Mutating a minibinder against a Pseudomonas cold-shock protein

The target was a cold-shock protein from Pseudomonas: MSDKIGRTGKVRDMDEVDKFGHIDVKYDKKLVYLPPEQAGDLEDGVEVVFDIEVVNGKPHAVNVKRK

The starting design was a helical minibinder of 94 residues: SMLERKIERAKDALQLYIFGLDDVDPTLAKEAAALAAQAEQPQESAEQERQLLKTTIRQIITITENSAKTTTSRKTAERHTRIAAKLRTELRKL

Computed backbone of the complex, before any changes:
């Protein structure tokens, strides 16, 4: 039920220009996408707390906060 | 094994870059995702799987670079060009 709420993980592979990346945790066998709208100034290695939203099979992070 | 880990890392990177395409060009991303799904077909060996993945990445690079040349959106063209370059780097590692 709440396997999408209050998740934690580390930011990985952030693109320095376009600011998309992923969080090093999988949901449904896919790494959780960190879209530019949620990335702010996050950098690789930063631990975050977030919720997961799945849109068209694409798990992505929302409500992202530094841990 | 080392080969299996390389394949998994490349698949993760491919998925990330398809998600990055989806942000600016959902139609292209759908095409790329379909190619990636075809590469998930079972193979007789890890080496065969590696070669199929390399072929798939080359195909995705091609459609991405072609789209970058024809789009009128500067934002889309720049994203596509950078993702194609990232995919070329992943191809070299694989």
């Amino acid at each position: 039920m709440s396997d999408k709420i209050g998740r934690t993980g580390k930011v990985r592979d952030m693109d320095e220009v376009d600011k998309f990346g992923h969080i090093d945790v999988k949901y449904d066998k896919k790494l959780v996408y960190l879209p530019p709208e949620q990335a702010g100034d996050l950098e690789d290695g930063v631990e975050v707390v977030f919720d997961i939203e799945v849109v068209n099979g694409k798990p992505h992070a929302v409500n992202v906060k530094r841990k | 094994s080392m080969l299996e880990r390389k394949i998994e890392r490349a698949k993760d990177a491919l998925q990330l870059y398809i998600f990055g395409l989806d942000d600016v060009d959902p139609t292209l991303a759908k095409e790329a995702a379909a190619l990636a799904a075809q590469a998930e077909q079972p193979q007789e060996s890890a080496e065969q799987e590696r070669q199929l993945l390399k072929t798939t990445i080359r195909q995705i690079i091609t459609i991405t670079e072609n789209s970058a040349k024809t789009t009128t959106s500067r934002k889309t063209a720049e994203r596509h060009t950078r993702i194609a370059a990232k995919l070329r780097t992943e191809l070299r590692k694989l």

Binding was never measured; all structures and outcomes here are computed predictions.

The target's site combined the rings of F20, H22 and Y33 with charged residues, including D13, D18, K26 and K58. Binder helix 1 laid L16 and F19 against this surface, while helix 4 brought R79 and R82 to target D18. Each variant was made from the running best, initially the starting design, and its mutations were carried forward only if it ranked higher.

1. The L16→A variant was predicted to bind less tightly than the running best. In helix 1, leucine had rested against target F20, G21, H22 and Y33. Alanine touched only target D13 and H22, and the binder shifted, suggesting that a methyl group was too small to seat the helix on this aromatic patch.

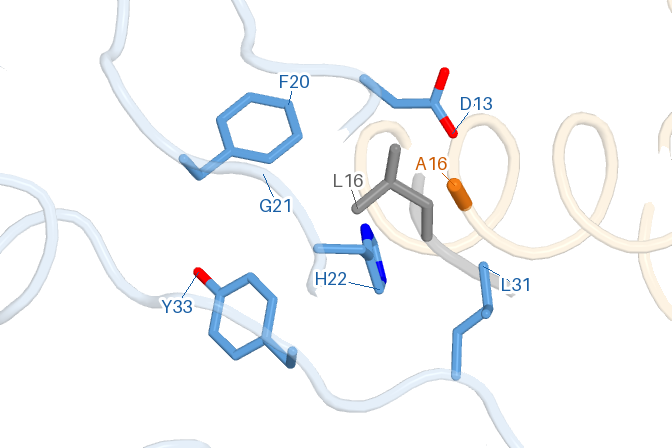
L16→A is shown with the old side chain gray, the new one orange, and target residues including F20, H22 and Y33 blue. In every panel, a dashed line is a polar contact in that particular model; the discussion ignores those that don't recur across predictions.

2. Predicted binding strength for R79→A was far lower than for the running best. This helix 4 arginine had lain against target F20 and formed a salt bridge with target D18. Alanine offered neither reach nor charge, and the binder could no longer be placed reliably.

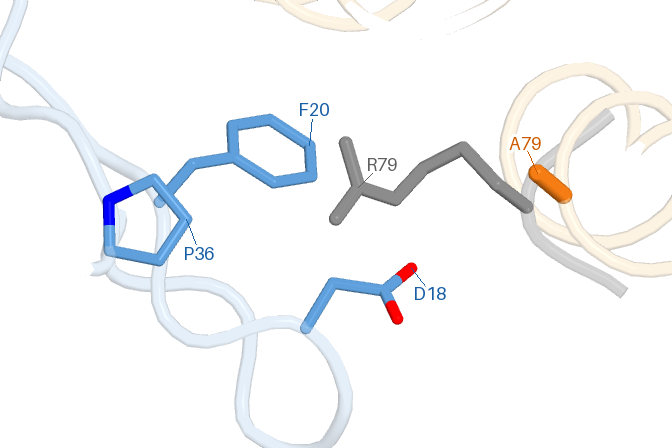
R79→A is shown with target D18, F20 and P36.

3. Carrying L16→N, the binder was expected to be severely impaired in binding, and its position became uncertain. Asparagine is close to leucine in size, so its polar amide was probably a poor match for the target's aromatic patch.

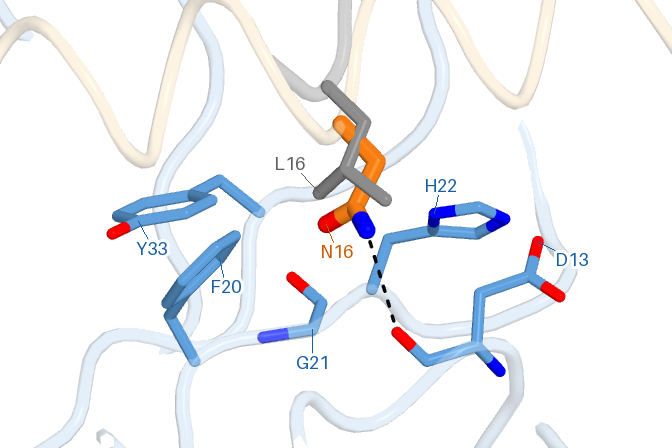
L16→N appears beside target F20, G21, H22 and Y33.

4. The Q15→V/L16→H/R82→Y variant was modelled as binding much less tightly, with no dependable pose. Binder Q15 had hydrogen-bonded to the backbone of target L31, which a valine side chain cannot do. Histidine made position 16 more polar, and tyrosine removed the charge that paired R82 with target D18. Any of these could have contributed.

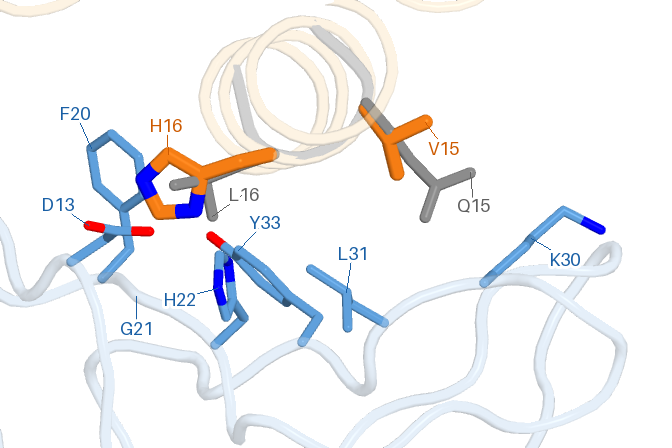
L16→H and Q15→V are overlaid on the earlier pose, near target H22, K30, L31 and Y33.

5. Computed binding strength for F19→W was about level with the running best, so phenylalanine stayed. Tryptophan preserved this helix 1 position's packing against target K30, Y33 and K58 and also reached P59. Binder Q15 gained a hydrogen bond to target H22 but left target K30, and binder D12 lost its salt bridge to target K26. The gains and losses may have cancelled.

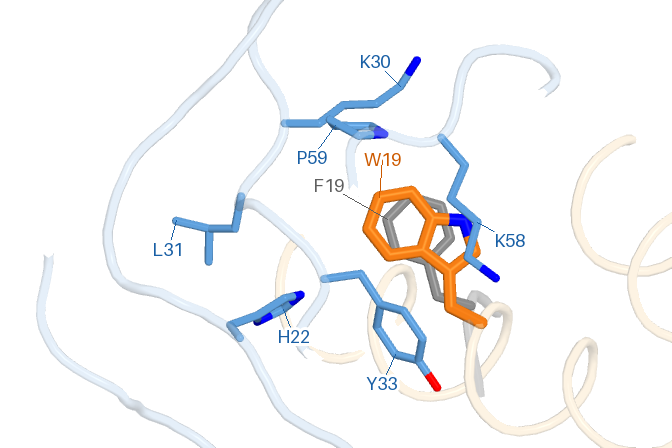
F19→W is drawn with target K30, Y33, K58 and P59.

6. With D22→G/A33→S/K75→A, predicted binding was impaired. Glycine removed a salt bridge from helix 1 to target K58, which also lost its bridge to binder D23 and its hydrogen bond to the backbone of binder F19. The new serine in helix 2 hydrogen-bonded to that lysine, apparently without compensating. Binder position 75 made no lasting contact before or after.

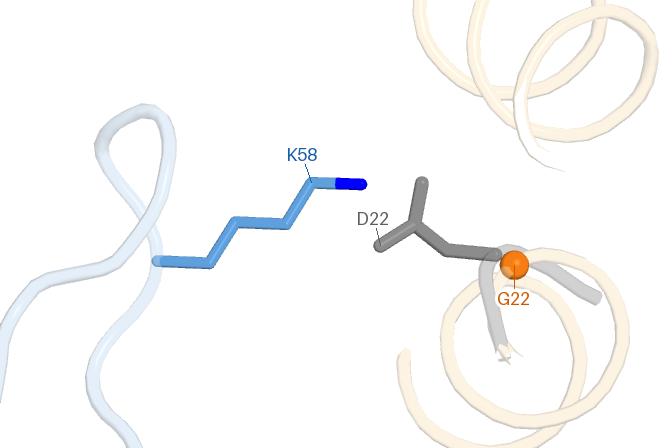
D22→G is shown with target K58.

7. The K75→R/R79→I/H80→Q variant was expected to bind far less tightly, and no trustworthy complex emerged. Of these helix 4 residues, only R79 had steadily touched the target. Losing its pairing with target D18 was a likely cause, although the mutations were not separated.

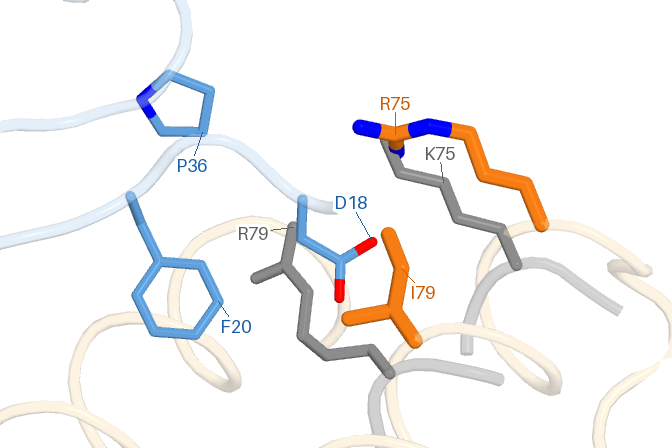
R79→I and K75→R appear with target D18, F20 and P36.

8. Modelled binding strength for R79→N fell far below that of the running best. Asparagine held no steady target contact, the binder moved, and its L16 and D23 stopped packing against target Y33. A short, neutral polar group seemed unable to replace arginine, with consequences reaching helix 1.

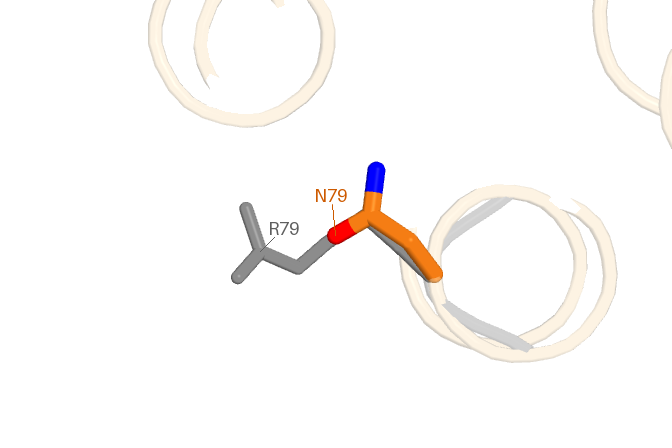
R79→N is shown with the old binder laid onto the new pose.

9. Carrying R79→E, the binder was predicted to be greatly weakened and had no well-defined placement. Glutamate reversed the charge facing target D18, plausibly turning attraction into repulsion.

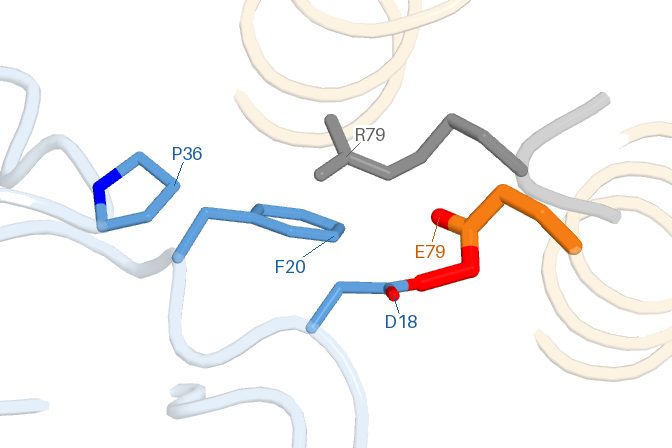
R79→E is drawn beside target D18, F20 and P36.

10. The R82→F variant was computed to bind much less tightly, leaving its pose in doubt. This helix 4 arginine had touched target V17 and paired with target D18. Phenylalanine might suit a valine neighbour, but it cannot form a salt bridge, which suggested that charge mattered here too.

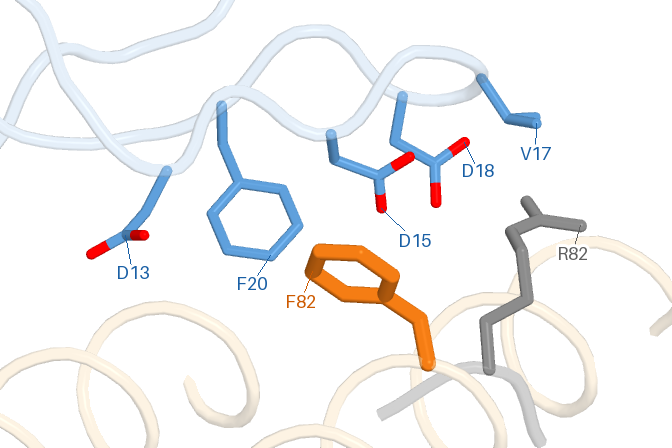
R82→F appears with target D15, V17 and D18.

11. Expected binding strength for L16→N/D22→E/R79→E was far lower, with no reliable arrangement on the target. The mutations at 16 and 79 had each been very damaging alone. They obscured whether the longer glutamate at 22 could maintain the salt bridge to target K58.

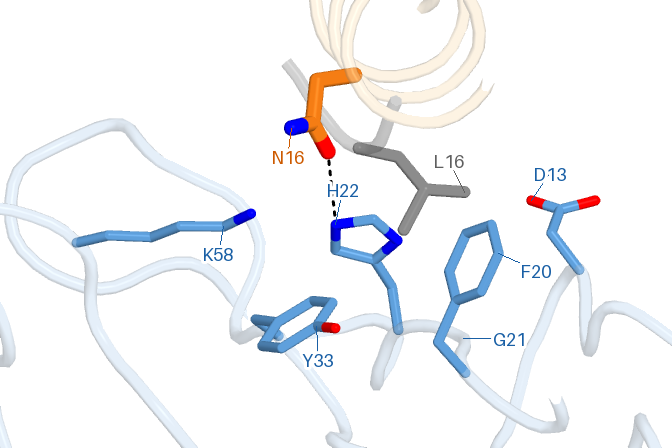
L16→N is shown with target F20, H22, Y33 and K58.

12. With D12→M, predicted binding improved, and this variant became the running best. Methionine in helix 1 gave up the salt bridge to target K26, kept contact with target L31 and added target H22. Binder Q15 and F19 now also packed against that leucine, and binder R9 paired with target D13. Better nonpolar packing and the new ion pair may have outweighed the lost bridge.

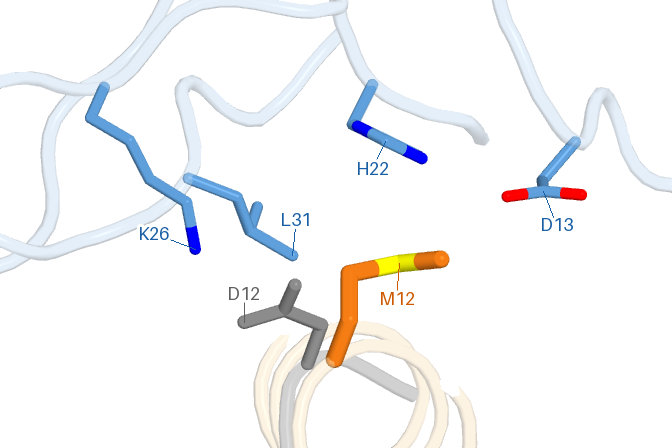
D12→M is drawn with target D13, H22, K26 and L31.

13. The R9→E/L16→V/R79→N variant was predicted to bind far less tightly than the new running best and could not be positioned with confidence. Glutamate put a like charge where arginine had paired with target D13, and valine shortened the side chain serving the aromatic patch. Since R79→N had been so costly alone, their own effects remained unclear.

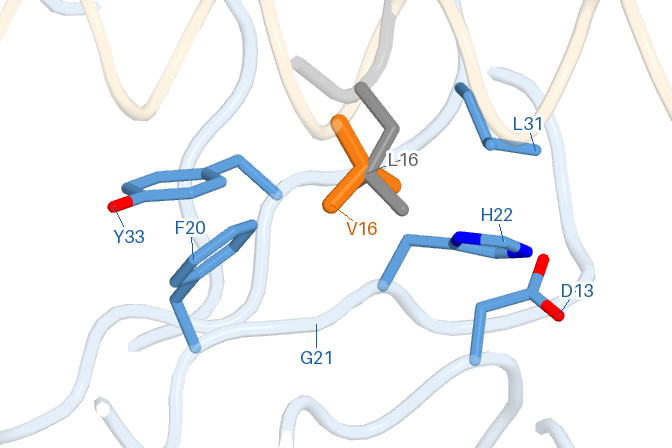
L16→V appears beside target F20, G21, H22 and Y33.

14. Computed binding strength for Q15→D was much lower, and the pose was unresolved. Glutamine in helix 1 had lain against target K30 and L31 and hydrogen-bonded to the latter's backbone. Aspartate is shorter, charged and lacks a side-chain hydrogen-bond donor, any of which could have spoiled that fit.

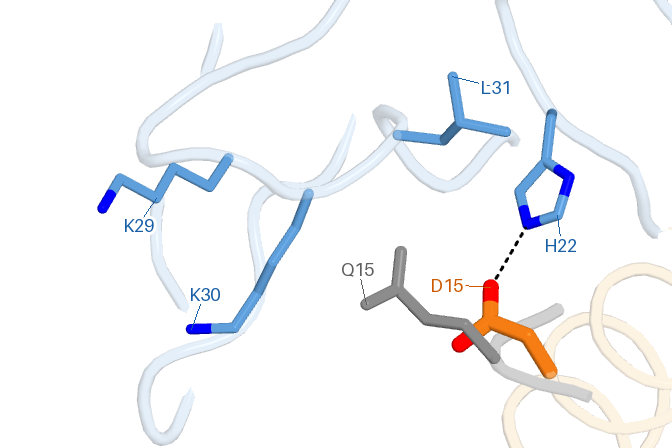
Q15→D is shown with target H22, K29, K30 and L31.

15. Carrying M12→D/A13→K/L52→R, the binder was predicted to bind better and became the running best. Aspartate at 12 restored the salt bridge to target K26 and gave up contact with target H22. Next door, lysine formed a salt bridge with target D13, where alanine had made no steady contact. Position 52 in helix 3 had no lasting target contact as either residue. The new ion pair was a plausible source of the gain, but no variant isolated it.

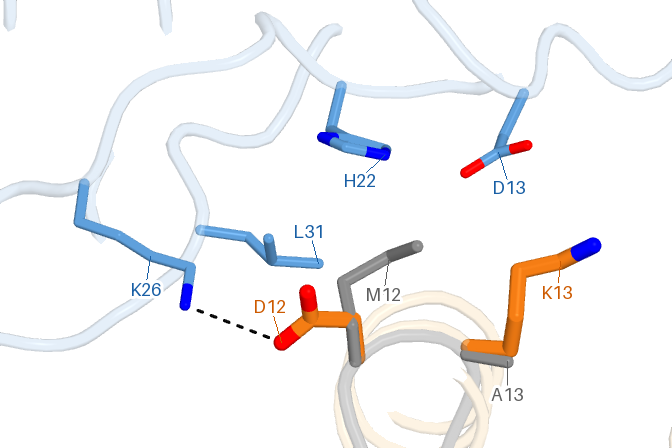
M12→D and A13→K appear with target D13, H22, K26 and L31.

16. The Y17→L/F19→E/R82→M variant was expected to bind far less tightly, and no convincing pose was found. It removed the helix 1 rings that had met target F20 and Y33, along with a positive charge facing target D18. The cost of lost packing could not be separated from that of lost charge.

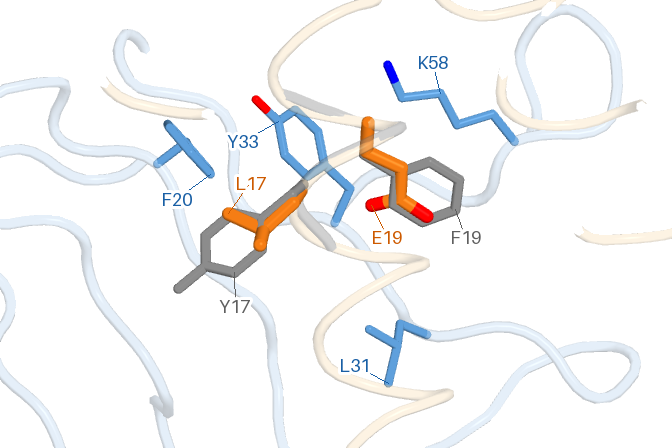
F19→E and Y17→L are overlaid on the earlier pose, near target F20, Y33 and K58.

17. Modelled binding strength for Q15→F/L16→F/R82→Q was far lower, with the binder's placement uncertain. Adjacent phenylalanines may have crowded the surface around target K30 and H22, while glutamine could not preserve the salt bridge to target D18.

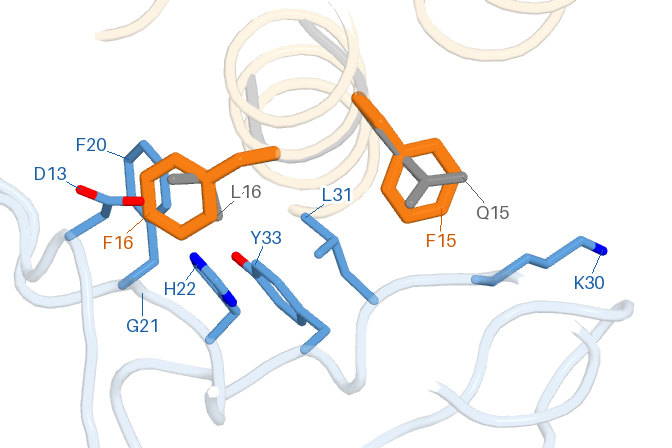
L16→F and Q15→F are overlaid on the earlier pose, near target F20, H22, K30 and Y33.

18. With Y17→E, predicted binding was greatly impaired and no dependable complex formed. Tyrosine in helix 1 had leaned on target F20. Replacing its ring with a carboxylate probably sacrificed that packing and brought negative charge toward an already acidic part of the target.

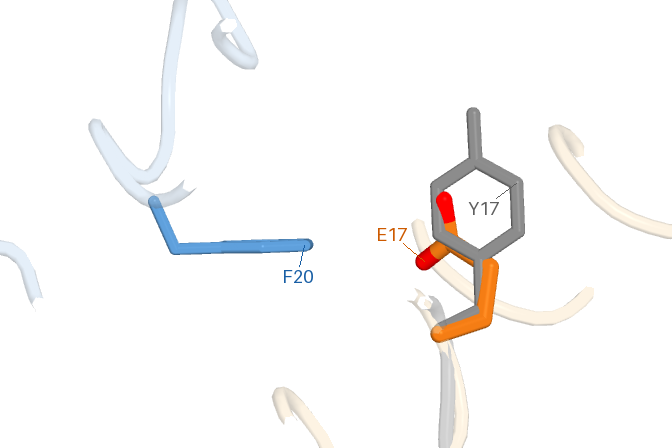
Y17→E is overlaid on the earlier pose beside target F20.

The best design overall was variant 15: SMLERKIERAKDKLQLYIFGLDDVDPTLAKEAAALAAQAEQPQESAEQERQRLKTTIRQIITITENSAKTTTSRKTAERHTRIAAKLRTELRKL

It was predicted to bind far better than the starting design, with a confidently modelled interface. Because position 12 had reverted, its net mutations were A13→K/L52→R.

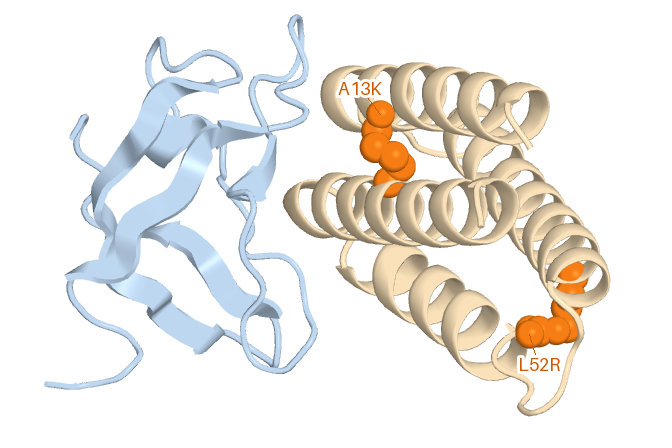
The whole final complex is shown with the target pale blue, the binder pale orange, and the A13→K/L52→R side chains as orange spheres.

For this target, the predictions favored a nonpolar centre bordered by complementary charges. At the centre, binder L16 fitted the target's aromatic patch, supported by Y17 and I83 against target F20 and by an aromatic residue at 19, either phenylalanine or tryptophan, against target Y33. Beside target K30, binder position 15 did best as glutamine.

Around that centre, the predictions favored arginines at binder positions 79 and 82 facing target D18. The best design also paired its R9 and K13 with target D13, its K86 with target D15, and its D22 and D23 with target K58. Binder position 12 accepted aspartate or methionine, with methionine ahead in the only direct comparison. The changes to avoid, by these predictions, were a small or polar residue at 16, an acid at 15 or 17, and the loss of either arginine facing target D18.